The target is a GIY-YIG nuclease family protein from Alphaproteobacteria.

Target sequence: MVRTFHVYILTSVNRNVMYVGVTNNLENRLAEHRSGKGSAFTRRYQVHTLVHAEEYQYIEDAIAREKEIKGWRRSKKDALIEVTNPSWADLFETMVVIDPSLRSG

Starting nanobody, numbered sequentially along the chain: QVQLVESGGGLVQPGGSLRLSCAASGSVASFVRVGWYRQAPGEQRESVASMYSNDALNYADSVKGRFTISRDNAKNTVALQMNSLKPEDTAVYYCHADKLINGIPKVYWGQGTQVTVSS

Backbone model:
Amino acid sequence: MVRTFHVYILTSVNRNVMYVGVTNNLENRLAEHRSGKGSAFTRRYQVHTLVHAEEYQYIEDAIAREKEIKGWRRSKKDALIEVTNPSWADLFETMVVIDPSLRSG
Amino acid sequence: QVQLVESGGGLVQPGGSLRLSCAASGSVASFVRVGWYRQAPGEQRESVASMYSNDALNYADSVKGRFTISRDNAKNTVALQMNSLKPEDTAVYYCHADKLINGIPKVYWGQGTQVTVSS
Repeated sequence: MVRTFHVYILTSVNRNVMYVGVTNNLENRLAEHRSGKGSAFTRRYQVHTLVHAEEYQYIEDAIAREKEIKGWRRSKKDALIEVTNPSWADLFETMVVIDPSLRSG
Repeated sequence: QVQLVESGGGLVQPGGSLRLSCAASGSVASFVRVGWYRQAPGEQRESVASMYSNDALNYADSVKGRFTISRDNAKNTVALQMNSLKPEDTAVYYCHADKLINGIPKVYWGQGTQVTVSS
């Protein structure tokens, strides 16, 4: 089995609130956040829009990146997002367009 | 798959210079981020320098003014010029490159090259 890990950034719809996380199953973790079963923070502030992700082979590397990003000022996080996602689109919707089997209904 | 091979590490005296190089098996122009991390014994891996596809640069505060990252798209290489080296720069230096795979950056790492700054 090939295992992968993702560092990801969620925002609220108005982009005022951000959450940085690491997971071994991005689709399941996103479903948890969107259904209100994620963290208390993401539930309280409706932080569900996936604006950035990075894929890693090893958990230690993903954790190091998560810690690095969490330590950044907001403007630096914004710049990271805008390198690959200048429109701040919900990447989960983009993933479903590329691979329709990811659509959960 | 992307393969990355670092070179240029070694033993150098304080105040000295080294140039690290990272050869990539894919086109460097296709990477959304390239750069260098380092890890000293007993410490966490830390970012040293990064270059993004929009040419934005990021350096750790501890290396600003001393280290310069660059890339050569024709040779598919990323380089780190390290000047005014200090004992605290001693670490294994890892090259990384991030490639978009199905809209998601996937991060690839080299095997690392040892840099030792000691008198």

Every structure and binding outcome described here is a computational prediction, not a measurement.

The first variant carries Y52->D in the binder's CDR2, where the tyrosine packs against target L80 and V83. Put simply, the mutation is predicted to make this binder stick far less tightly. No reliable binding pose emerges. A short, charged aspartate is probably a poor substitute for an aromatic ring on these hydrophobic helix residues.

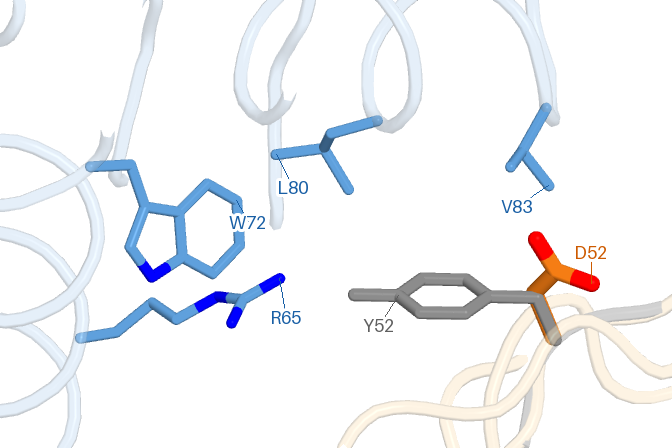
Y52->D overlaid on the parent pose near target R65, W72, L80 and V83, with the old side chain gray, the new one orange and target residues blue. These views use one predicted model apiece and draw its polar contacts as dashes; the text goes by what most predictions agree on, which may be fewer bonds.

N102->M changes a CDR3 asparagine that rests against target I98. Against the target, this variant is predicted to perform far worse than the parent sequence. The model cannot place it with confidence. Methionine would seem a natural partner for isoleucine, so the contacts do not explain the loss.

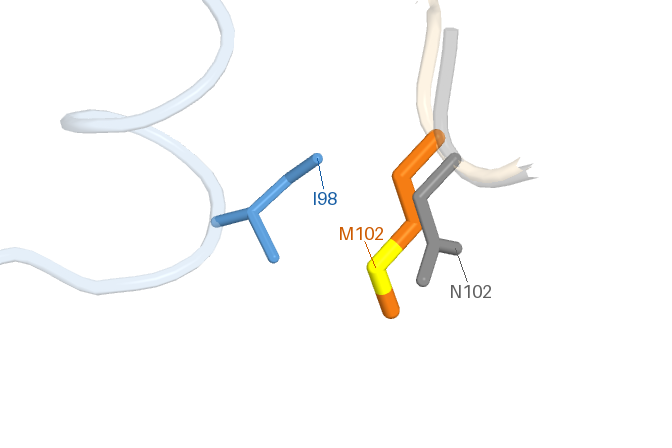
N102->M beside target I98.

Here Y52->N is examined, again replacing the ring that lies on target L80 and V83. Predicted binding is greatly diminished, and the complex has no dependable pose. Asparagine is neutral yet fares like aspartate, which suggests that losing the ring matters more than gaining a charge.

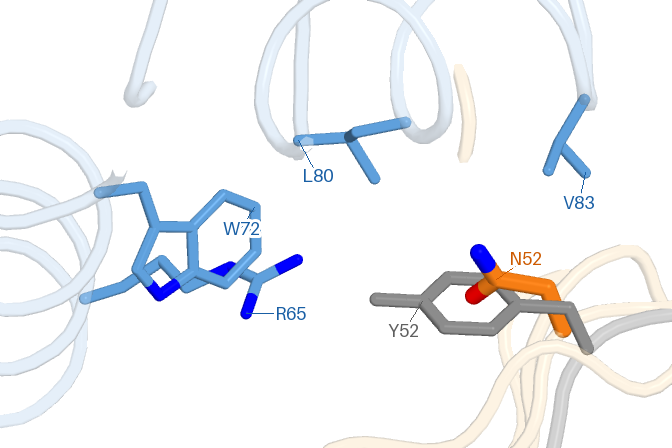
Y52->N with target R65, W72, L80 and V83.

Next is V107->I, at a CDR3 valine that forms a backbone hydrogen bond with target E55 and packs on target Y56. The predicted effect is strongly unfavorable for binding. No convincing pose is found. Isoleucine is only one carbon larger, so there may be little spare room where the two backbones pair.

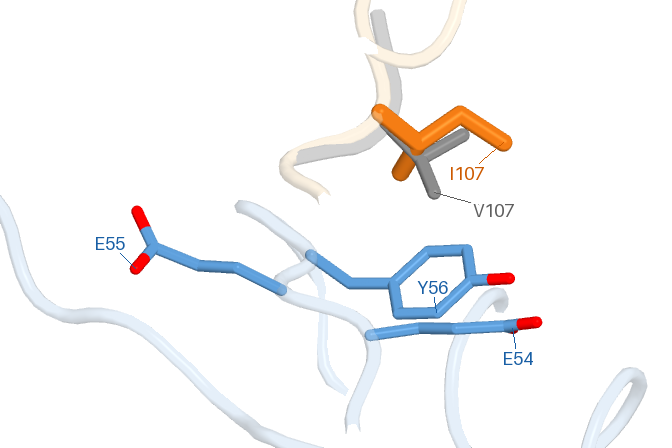
V107->I with target E54, E55 and Y56.

K106->E reverses the charge of a CDR3 lysine that lies against target E55 and forms a salt bridge with it. In short, the binder is expected to hold the target far less tightly. Its placement becomes uncertain, plausibly because an attraction turns into repulsion beside the acidic target pair E54 and E55.

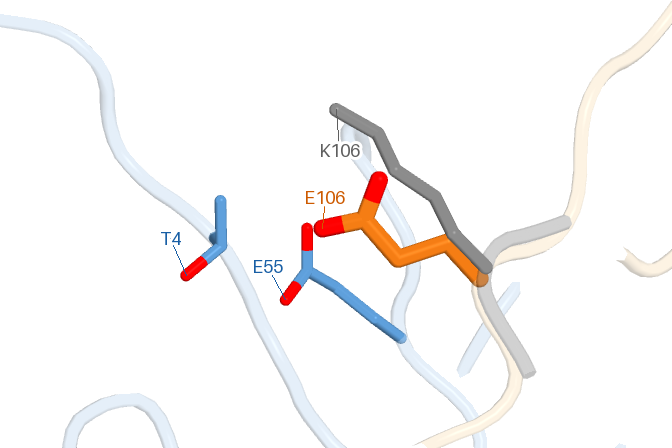
K106->E overlaid on the parent pose near target T4 and E55.

The next variant combines N58->G in CDR2 with N102->S in CDR3. Binder N58 hydrogen bonds to target K76, and N102 touches target I98. In the model, this variant performs far worse than the parent sequence and has no well-defined pose. Both side chains shrink and could lose their partners, but their effects cannot be separated.

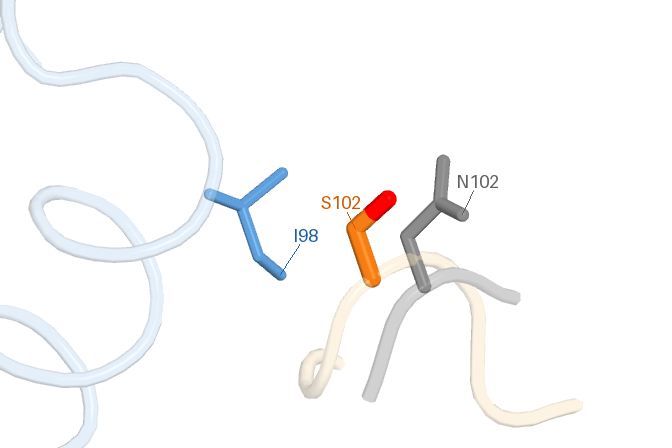
N102->S next to target I98.

Here R33->E in CDR1 and G103->P in CDR3 are examined together. The arginine hydrogen bonds to target Y56 while sitting near the like-charged target R65, and the glycine only grazes target I98. Computed binding is sharply diminished, with no trustworthy pose. Losing the hydrogen bond or stiffening the loop with proline could each be responsible.

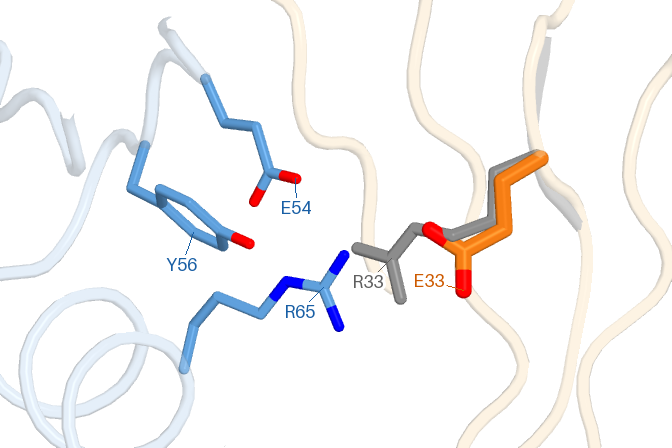
R33->E overlaid on the parent pose near target E54, Y56 and R65.

N102->G and P105->F both alter CDR3, where the asparagine contacts target I98 and the proline's backbone hydrogen bonds with that of target E55. The modelled effect is highly unfavorable for binding. The binder finds no clear position on the target. Glycine may loosen the loop, or phenylalanine may crowd the paired backbones.

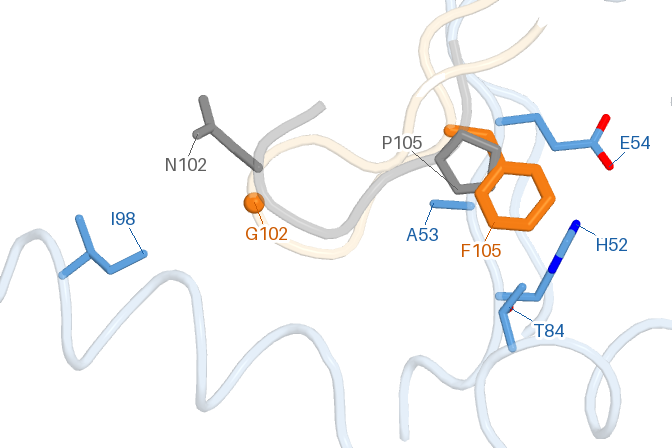
P105->F and N102->G with target H52, A53, E54, T84 and I98.

N58->I is paired with V107->L. Binder N58 hydrogen bonds to target K76, while V107 pairs with the backbone of target E55 and leans on target Y56. Put simply, the two mutations are predicted to loosen the binder's grip greatly. No reliable complex results. Isoleucine's side chain cannot hydrogen bond to lysine, and leucine again enlarges position 107, so either may contribute.

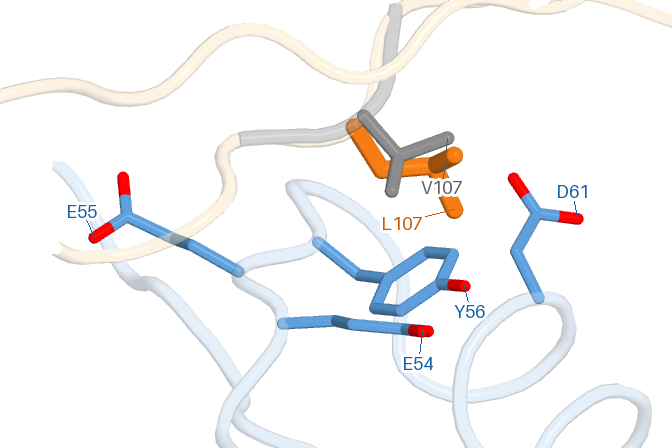
V107->L overlaid on the parent pose near target E54, E55, Y56 and D61.

R33->E now appears alone, replacing the arginine that bonds to target Y56 near target R65. This variant is predicted to perform far worse than the parent sequence. It too lacks a credible pose, so the charge reversal is damaging even without G103->P. Glutamate might be expected to suit R65, but it probably cannot replace the bond to Y56 and may be repelled by target E54.

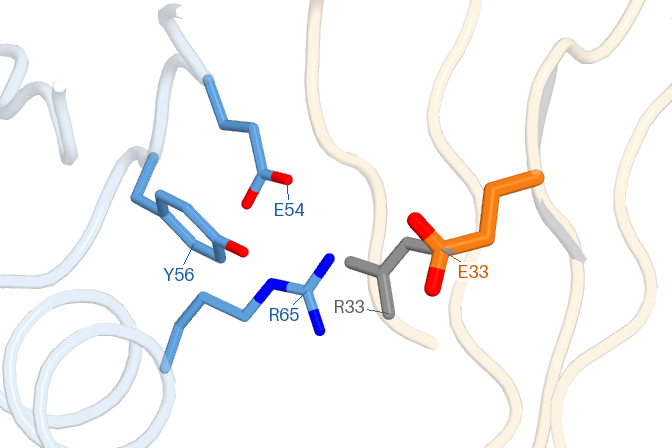
R33->E alone, overlaid on the parent pose near target E54, Y56 and R65.

Here N102->L and G103->L are examined, at neighboring CDR3 positions that meet target I98, the glycine only lightly. Predicted binding is diminished, and the pose is uncertain. Extra hydrophobic bulk brings no evident benefit. The loop may depend on backbone shapes that asparagine and glycine adopt readily, though the contacts cannot confirm this.

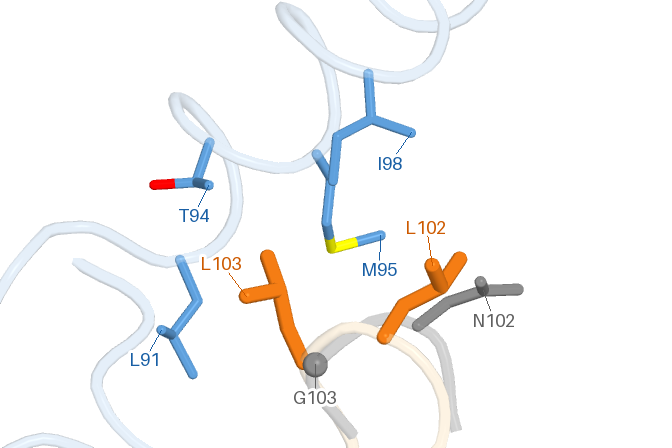
N102->L and G103->L with target L91, T94, M95 and I98.

N58->D puts a negative charge on the CDR2 position that hydrogen bonds to target K76. The predicted effect is favorable for binding, and this variant becomes the parent sequence. D58 forms a salt bridge with K76, although it also lies near the like-charged target E68. Aspartate keeps nearly the same shape as asparagine, and its attraction to the lysine apparently outweighs that repulsion.

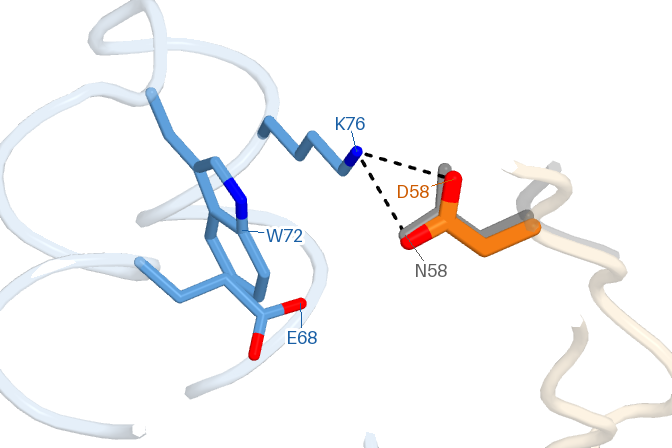
N58->D with target E68, W72 and K76.

On this background come A29->S and P105->V. Binder A29, in CDR1, has no persistent target contact, and P105 bonds to the backbone of target E55. Together the mutations are predicted to make the binder stick more tightly, and both are carried forward.

V105 keeps the E55 bond, adds a backbone hydrogen bond with target A53, and packs on target E54 and T84. Unlike proline, valine has a backbone NH to donate, which likely extends the pairing with the target strand. S29 still makes no steady contact, but its share of the gain is not isolated. Elsewhere, binder R33 loses its bond to target Y56, V107 its backbone bond to target E55, and W109 its packing on target D61.

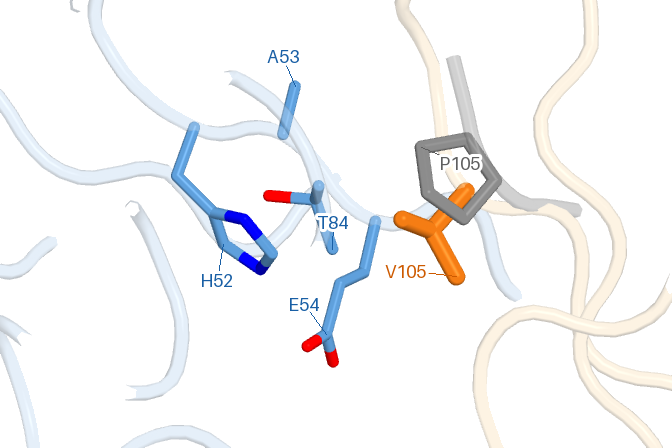
P105->V with target H52, A53, E54 and T84.

V32->K in CDR1 is combined with V105->S. Both valines touch target T84, and V105 also packs on target E54 and pairs with target A53 and E55. Against the target, the variant is predicted to perform on par with the parent sequence, which stays in place.

K32 packs on target V83 as well as T84. S105 gives up T84 but keeps its other contacts. Binder V107 regains its backbone bond to target E55, while binder D98 sits close to the like-charged target E54. Gains and losses may cancel, and neither mutation can be judged alone.

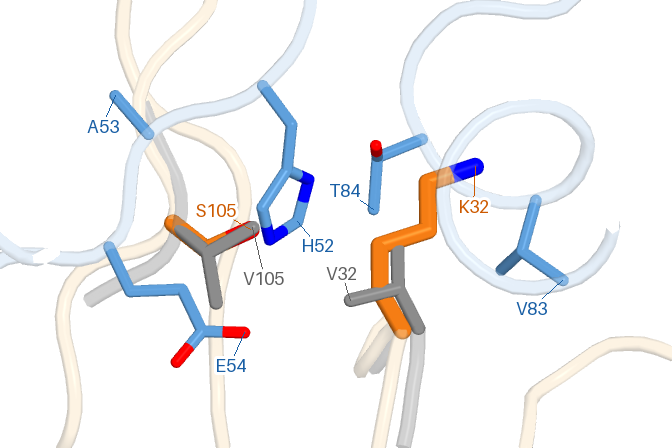
V32->K and V105->S with target H52, A53, E54, V83 and T84.

Here V105->A is examined alone, trimming the valine that packs on target E54 and T84 and bonds to the backbone of target A53 and E55. Predicted binding is enhanced, and the variant becomes the parent sequence.

A105 no longer reaches T84 but retains the backbone bonds and the E54 contact. Binder R33 recovers its bond to target Y56, V107 recovers its bond to target E55, and W109 gains packing on Y56. The small side chain probably lets the neighboring residues settle against the target while preserving the backbone NH.

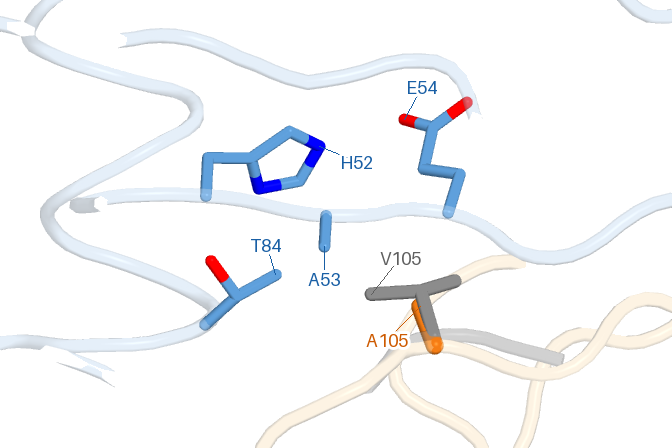
V105->A with target H52, A53, E54 and T84.

Y52->E replaces a tyrosine that, in the current parent sequence, hydrogen bonds to target R65 and packs on target L80. The computed effect is strongly unfavorable for binding, and the mutation is not kept.

E52 touches target V83 but forms no salt bridge with R65. Binder Y37 gains a hydrogen bond to target E68, while R33 and W109 lose their contacts with target Y56, and N54 comes away from target V83. As with aspartate and asparagine, the likely problem is the missing ring, whose absence seems to unsettle the wider interface.

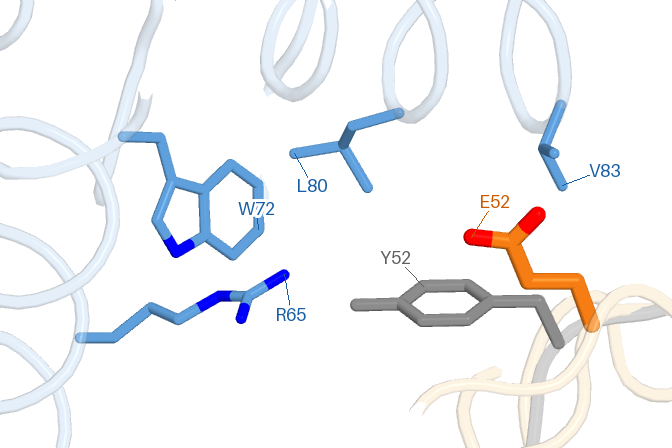
Y52->E with target R65, W72, L80 and V83.

The best design overall carries A29->S, N58->D and P105->A. It is predicted to bind far better than the starting nanobody, with a confidently modelled interface.

Final sequence: QVQLVESGGGLVQPGGSLRLSCAASGSVSSFVRVGWYRQAPGEQRESVASMYSNDALDYADSVKGRFTISRDNAKNTVALQMNSLKPEDTAVYYCHADKLINGIAKVYWGQGTQVTVSS

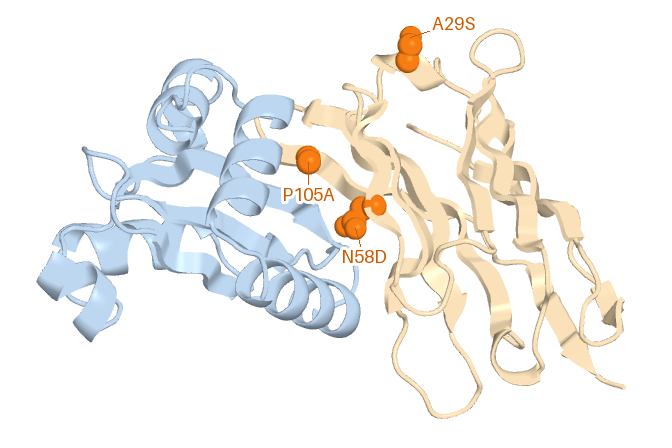
The final complex, with the target pale blue, the binder pale orange and side chains that differ from the start as orange spheres.

The predictions favor a binder whose CDR3 pairs backbone to backbone with the target strand from A53 to Y56. Binder position 105 does best with a small residue that has a free backbone NH, alanine being the best tried. Lysine at 106 suits target E55, and valine at 107 suits target Y56, which binder R33 and W109 also engage. In CDR2, the predictions favor tyrosine at 52, against target L80 and R65, and aspartate at 58, opposite target K76. Binder R45 forms a salt bridge with target D61 and L100 packs on target T84, though neither is varied here.

The predictions argue against acidic residues at binder positions 33 and 106, against trading the ring at 52 for a smaller polar side chain, and against enlarging V107. They also favor leaving N102 and G103 alone, although the evidence for G103 comes only from paired mutations.